# Substitutions in an antibody Fv against an ester cyclase

The target was an ester cyclase from Actinomycetes, possibly a single domain of it.

Target sequence: MTMDSPQKAAIAQAWARAWDDGDVDALDDLLAPGFTRRTQGSKTSLSADELKKEIRATREAFPDLVTTIDEIVLDGDRVAIFWTSTGTHQAELLGIPATRRKVVTYGSNLCTLSDGKLTDERVTWDPRHLLTALGISTVRHD

Starting Fv, numbered sequentially along each chain: VH: DVQLQESGPSLVKPSQTLSLTCSVTGDSKNILGWSWIRKFPGNRLEYMGYVLKSGSADYNPSLKSRISITRDTSKNQYYLDLNSVTTEDTATYYCANLKLSYWGQGTLVTVSA VL: DIVLTQSPATLSVTPGNSVSLSCRASQSVGNFVHWYQQKSHESPRLLIKAASQLMSGIPSRFSGSGSGTDFTLSINSVETEDFGMYFCQQNEGSPYTFGGGTKLEIK

This is the structural model for those sequences.
């Protein structure tokens, strides 16, 4: 991943502190007042405080969570973040008790900047690997 | 800003239980699990197991009849008990976080009559 | 157990030259391989996580590549401070395992 601008570096730093280290208040340096996050296809959005709670819950379900930023693209006030997350399923998630299986997920976030802070974020991610690891969806080979 | 420190005996007799403590200082509220690793003479590393903040633990099968890893979150301490030791358990013992990015300094434990 | 085989066991290099260290897994481990450096009388230091992600504070002359069963740690223009032991570690399967190590030494 390239950090060829101060803005990309600031995004990557706050992201790593929050998701990888659990320091969710690092997002205060990244997120504007009134920030909203929405997963593609969902009719609900999360506030910054709700996102912090989601990060904590995700880390408890995957205590070894590692998030890699594959690329950050800046174009004017638009930011695209491409990422990979990995972790071991160690607590109840979606009603499924810990399976101890490794999970890899891929996704991207499309965000808008104002005054160097993100005002909104739309997340698109591929749930297939997670669902397969949890035993909710599998591909049979027999 | 997390520091880990192993403590316990440096000499243990065969057949006894080796008991070590990992004391964690600094801001550890975001660390969700703790590991024990040992390094034998000759530079071979062995992952011994981990305990999560929840108390759930998992152990290397080669040790599972002899090992217990536990925690006391009120003291911010994590413990290794290894029963029925032999001279082959002589090693430097490390505690680390679950991701193995923070390590203690290590403590040499010699098993000898 | 997933066996990680590191080669070579010892690698002698003149400072300034570049090297590659190999780690081969006995079965696929996805990208769940991590690289550590251990110098004499020190604790292991995590260099690279998840095959290729360089840890903060690690010099950019270090890089990692590979997936599945074959992994490589590369050091461009080795410096005198780089000499020591290098270990790969996998956490795809239980138990987690380490490779036997590669000793990087001055030629």
């Amino acid at each position: 991943m390239t950090m060829d601008s101060p803005q990309k570096a600031a995004i990557a730093q706050a992201w790593a502190r929050a998701w990888d280290d659990g320091d969710v208040d690092a997002l205060d340096d990244l997120l504007a007042p009134g920030f909203t996050r929405r997963t593609q296809g969902s009719k609900t959005s999360l506030s910054a405080d709700e996102l912090k709670k989601e990060i904590r819950a995700t880390r408890e379900a995957f205590p070894d969570l590692v998030t890699t930023i594959d690329e950050i693209v800046l174009d004017g006030d638009r930011v695209a973040i491409f990422w990979t997350s990995t972790g071991t399923h160690q607590a109840e998630l979606l009603g499924i008790p810990a399976t101890r299986r490794k999970v890899v997920t891929y996704g991207s976030n499309l965000c808008t900047l104002s005054d160097g802070k993100l005002t909104d974020e739309r997340v698109t991610w591929d749930p297939r690997h997670l669902l397969t690891a949890l035993g909710i969806s599998t591909v049979r080979h027999d | 800003d997390v520091q880990l420190q192993e403590s316990g005996p440096s000499l243990v007799k065969p057949s006894q239980t080796l008991s070590l403590t990992c004391s964690v200082t600094g801001d550890s509220k975001n660390i969700l699990g703790w590991s024990w690793i040992r390094k034998f003479p000759g530079n071979r590393l062995e992952y011994m197991g981990y305990v999560l903040k929840s108390g759930s633990a998992d152990y290397n099968p080669s040790l599972k009849s002899r090992i217990s890893i536990t925690r006391d979150t009120s003291k911010n301490q994590y413990y290794l008990d290894l029963n029925s030791v032999t001279t082959e358990d002589t090693a430097t013992y490390y505690c680390a976080n679950l991701k193995l990015s923070y390590w203690g300094q290590g403590t040499l434990v010699t098993v000898s009559a | 157990d997933i066996v990680l085989t590191q080669s070579p066991a010892t690698l002698s290099v003149t400072p300034g030259n570049s090297v590659s260290l190999s780690c081969r897994a006995s079965q696929s481990v996805g990208n769940f391989v991590h690289w550590y450096q251990q110098k004499s009388h020190e604790s292991p230091r995590l260099l690279i996580k998840a095959a290729s992600q360089l840890m903060s504070g690690i010099p950019s002359r270090f890089s990692g590549s590979g997936s599945g069963t074959d992994f490589t740690l590369s050091i461009n223009s080795v410096e005198t401070e780089d000499f020591g032991m290098y270990f790969c570690q996998q956490n795809e399967g239980s138990p987690y395992t380490f490779g036997g190590g590669t000793k990087l030494e001055i030629k």

Every structure and binding outcome described here was computed, not measured.

## Light Asn31Lys and Asn91Ser

Changing light asparagine 31 to lysine and light asparagine 91 to serine increased predicted affinity, making this mutant the reference, or best design so far. Asn31 had lacked a stable contact, whereas Lys31 formed a salt bridge with target Asp70. Position 91 kept its backbone hydrogen bond to target Lys102. The new charge pair plausibly helped, but neither substitution was tested alone.

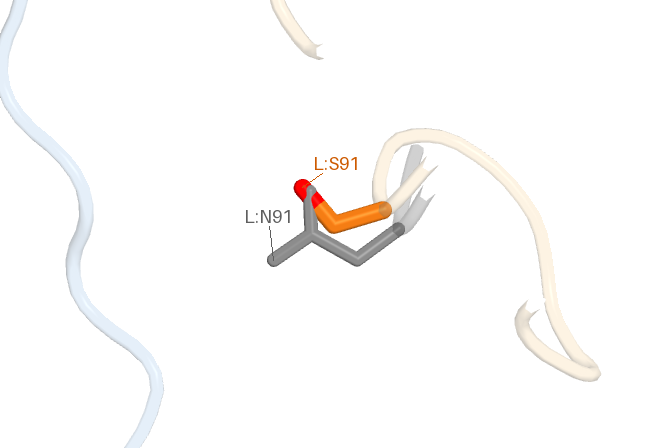
Light Asn91Ser, with the old binder overlaid on the new pose, the old side chain gray and the new orange; target residues, blue elsewhere, are too distant to appear. These views use one predicted model apiece and draw its polar contacts as dashes; some don't hold up in repeat predictions, and the text doesn't count them.

## Heavy Leu98Trp and light Phe32His

With heavy leucine 98 changed to tryptophan and light phenylalanine 32 to histidine, the mutant scored far below the reference. Leu98 had rested against target Pro63 and Asp64, and Phe32 against target Val66, Thr84 and Thr86. No reliable pose emerged, leaving the cause unresolved.

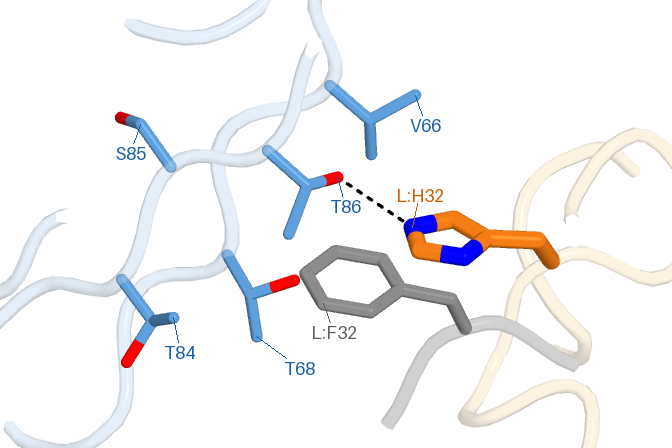
Light Phe32His with target Val66, Thr84 and Thr86.

## Heavy Lys99Tyr

Heavy lysine 99 to tyrosine gave a much poorer predicted binder that could not be placed confidently. Despite nearby positive charge from target Arg59, the lysine had hydrogen-bonded to the target backbone at Asp20 and Leu65. A rigid aromatic ring probably could not replace a flexible amine reaching both carbonyls.

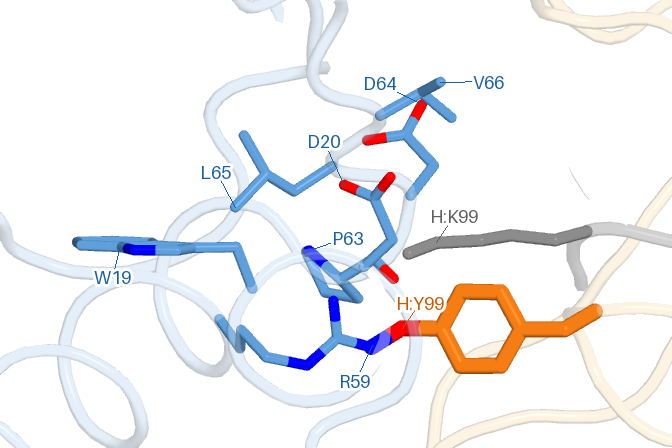
Heavy Lys99Tyr with target Asp20, Arg59, Asp64 and Leu65.

## Light Phe32Leu

Light phenylalanine 32 to leucine scored above the reference and was carried forward. Leucine retained contact with target Val66 and Thr86 but left Thr84, while heavy Asp58 gained a salt bridge to target Arg100. The smaller hydrophobic side chain may have let the Fv settle more favorably.

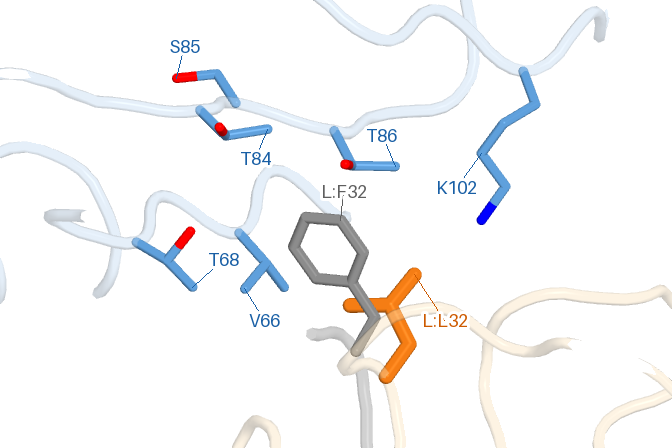
Light Phe32Leu with target Val66, Thr84 and Thr86.

## Heavy Tyr50Phe and Leu98Gly

Predicted affinity decreased sharply on changing heavy tyrosine 50 to phenylalanine and heavy leucine 98 to glycine. Without the hydroxyl, position 50 lost its hydrogen bond to target Gln90, and glycine gave up the packing against target Pro63 and Asp64. Either loss could have mattered, and a new contact between heavy Leu32 and target Glu60 did not compensate.

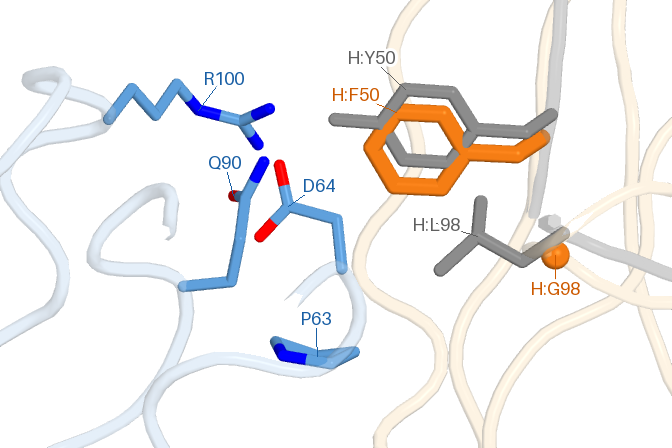
Heavy Tyr50Phe and Leu98Gly with target Pro63, Asp64, Gln90 and Arg100.

## Heavy Ala57Pro

Heavy alanine 57 to proline scored about level with the reference and was not kept. Both residues hydrogen-bonded to target Arg100 through their backbone, which may explain the tolerance.

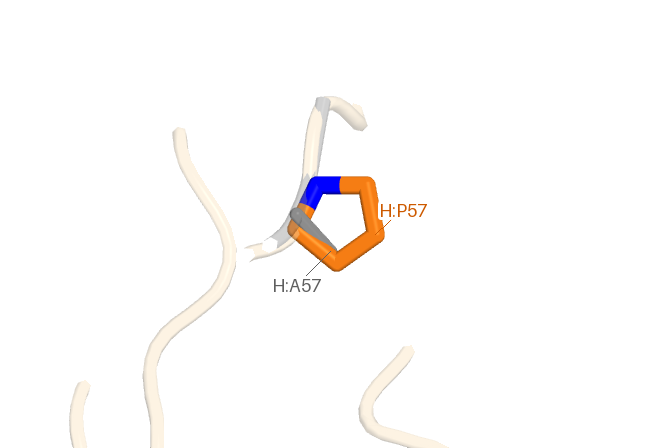
Heavy Ala57Pro, with no target residue near enough to draw.

## Heavy Leu32Ile

Heavy leucine 32 to isoleucine was inferior by the score. Leucine had lain against target Arg59 and Pro63, but isoleucine reached only Pro63. Branching closer to the backbone apparently suited this surface less well.

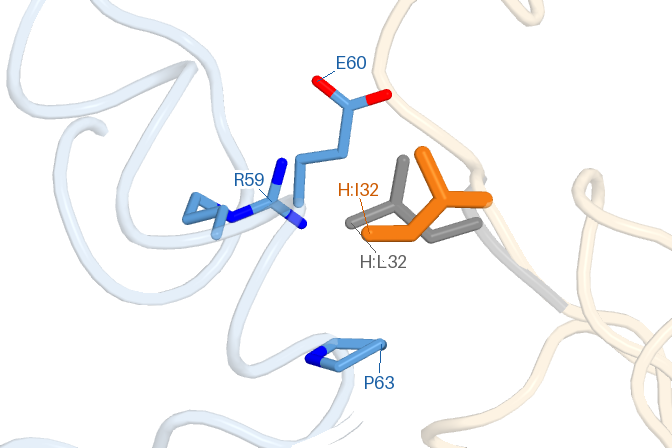
Heavy Leu32Ile with target Arg59, Glu60 and Pro63.

## Heavy Ser56Thr and Ala57Pro

Heavy serine 56 to threonine, paired with heavy alanine 57 to proline, left predicted affinity essentially unchanged, and the reference stood. Both positions lost their hydrogen bonds to target Arg100 and only grazed it, suggesting that those bonds contributed little.

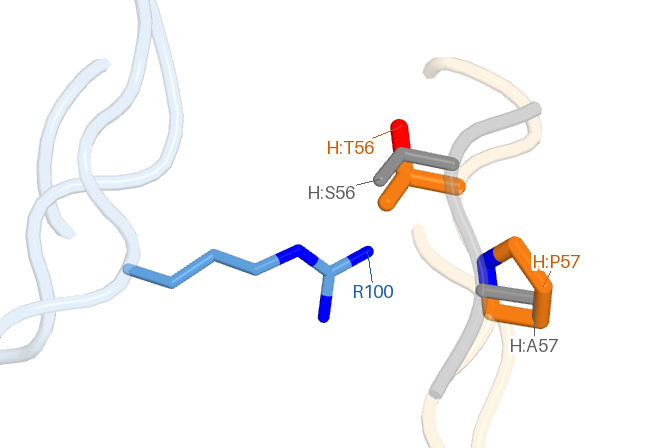
Heavy Ser56Thr and Ala57Pro with target Arg100.

## Heavy Leu32Phe and light Ala50Leu

Predicted affinity was far lower after changing heavy leucine 32 to phenylalanine and light alanine 50 to leucine. Leu32 had contacted target Arg59 and Pro63, while Ala50 had just brushed target Val66 and Thr68. Either larger side chain might have crowded the interface, but the pose was too uncertain to tell.

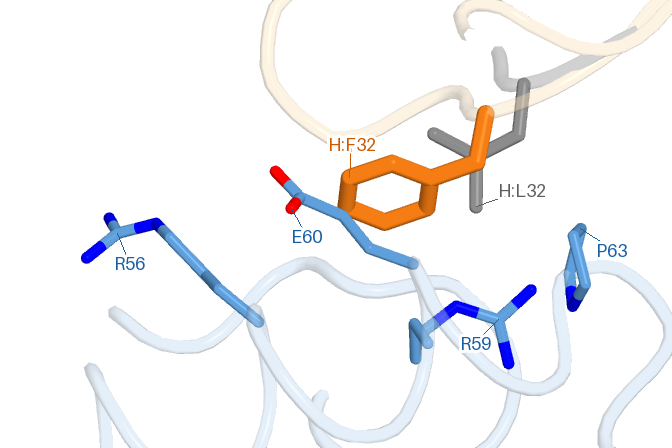
Heavy Leu32Phe with target Arg56, Arg59, Glu60 and Pro63.

## Heavy Ser54Thr and light Glu92Met

Heavy serine 54 to threonine and light glutamate 92 to methionine produced a better predicted binder, which became the reference. Position 54 made no lasting contact in either form. Glu92 had made a backbone hydrogen bond to target Lys102, whereas Met92 lay against both Thr86 and Lys102. Nonpolar packing seemed the likelier source of the gain, although no mutant isolated it.

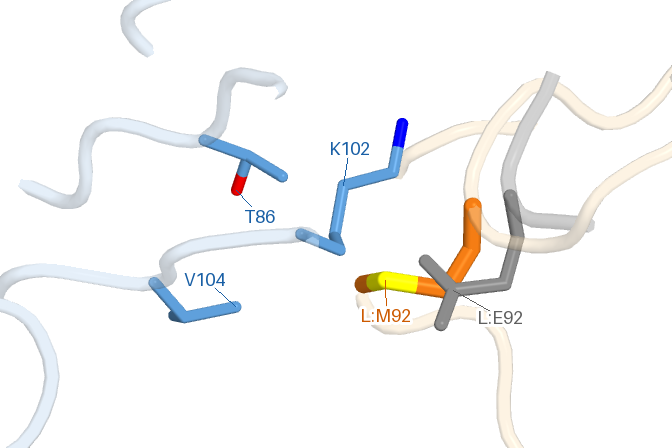
Light Glu92Met with target Thr86, Lys102 and Val104.

## Heavy Leu52Gln

Heavy leucine 52 to glutamine scored below the reference. Packing against target Pro63 and Gln90 gave way to a hydrogen bond with the Gln90 backbone, and heavy Ser56 lost its bond to target Arg100. The polar contact apparently did not repay the lost hydrophobic one.

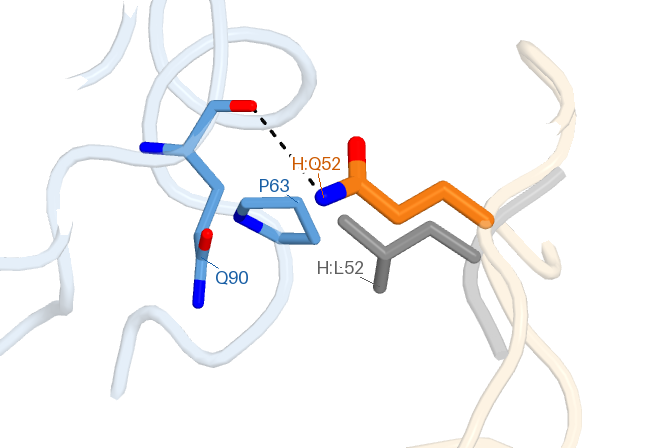
Heavy Leu52Gln with target Pro63 and Gln90.

## Light Ser52Arg

Light serine 52 to arginine was comparable by the score and was set aside. Serine had shared a backbone-to-backbone hydrogen bond with target Met1. Arginine leaned on Met1 and bonded to the target backbone there and at Ile69. The added contacts brought no evident gain, perhaps because ordering a long side chain has a cost.

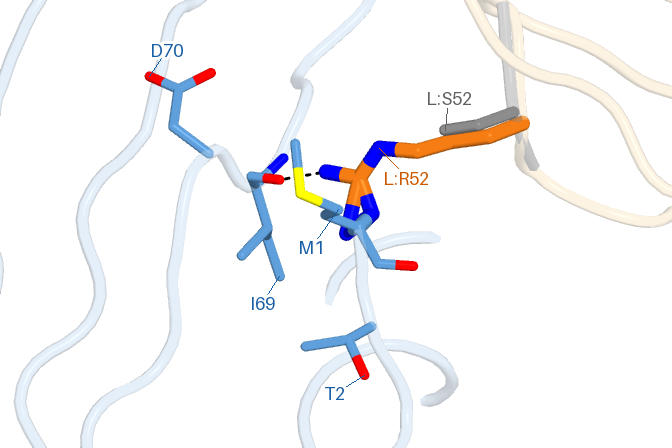
Light Ser52Arg with target Met1, Thr2, Ile69 and Asp70.

## Heavy Ser56Asp and light Lys49Arg

Predicted affinity held roughly steady with heavy serine 56 changed to aspartate and light lysine 49 to arginine, so neither was retained. Position 56 lost its hydrogen bond to target Arg100, and aspartate formed no salt bridge in its place. Framework position 49 switched its salt bridge from target Asp20 to Asp21.

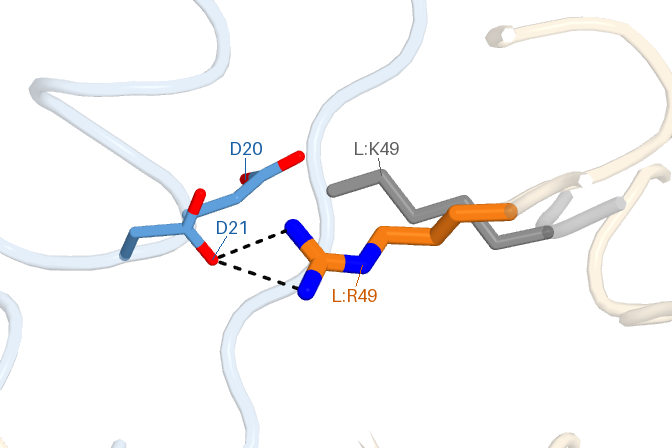
Light Lys49Arg with target Asp20 and Asp21.

## Heavy Leu32Ser and light Leu32Phe

Heavy leucine 32 to serine, combined with light leucine 32 to phenylalanine, was far inferior by the score. Serine kept target Pro63 but lost Arg59. Phenylalanine added contacts with target Thr84 and Ser85, while light Met92 lost target Thr86. Both substitutions may have hurt, since single mutants had favored leucine at each position.

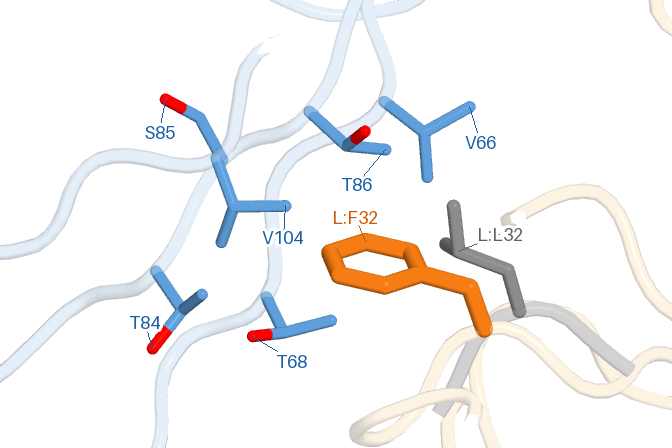
Light Leu32Phe with target Val66, Thr84, Ser85 and Thr86.

## The best design and what the predictions favored

The best design scored far above the start. It carried heavy Thr54 and light Lys31, Leu32, Ser91 and Met92.

Final Fv: VH: DVQLQESGPSLVKPSQTLSLTCSVTGDSKNILGWSWIRKFPGNRLEYMGYVLKTGSADYNPSLKSRISITRDTSKNQYYLDLNSVTTEDTATYYCANLKLSYWGQGTLVTVSA VL: DIVLTQSPATLSVTPGNSVSLSCRASQSVGKLVHWYQQKSHESPRLLIKAASQLMSGIPSRFSGSGSGTDFTLSINSVETEDFGMYFCQQSMGSPYTFGGGTKLEIK

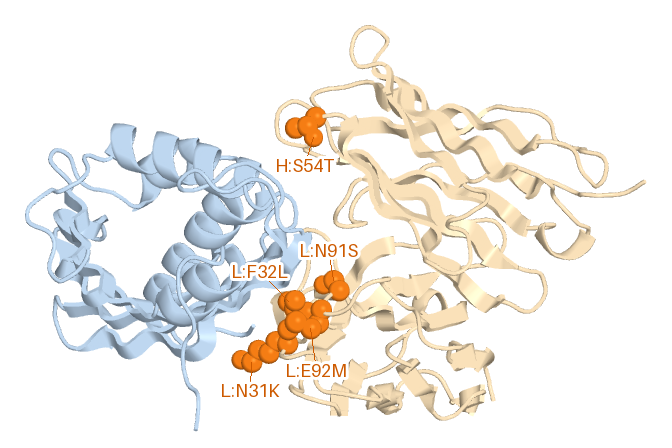
The final complex, with the target pale blue, the binder pale orange and the substituted side chains as orange spheres.

On the heavy chain, the predictions favored leucines at 32, 52 and 98 around target Pro63, Lys99 reaching the target backbone at Asp20 and Leu65, and Tyr50 bonding to target Gln90. On the light chain, they favored leucine over phenylalanine at 32 against target Val66 and Thr86, methionine at 92 beside Thr86 and Lys102, and lysine at 31 opposite Asp70. Support for heavy 50 and 98 and light 31 and 92 came only from paired substitutions.

Heavy 56 and 57 and light 52 tolerated the changes tried, and light 49 accepted either lysine or arginine. The predictions disfavored tyrosine at heavy 99, glutamine at heavy 52, and every mutant that altered the size or shape of heavy Leu32 or Leu98. Overall, they favored well-fitted aliphatic side chains over added aromatic bulk.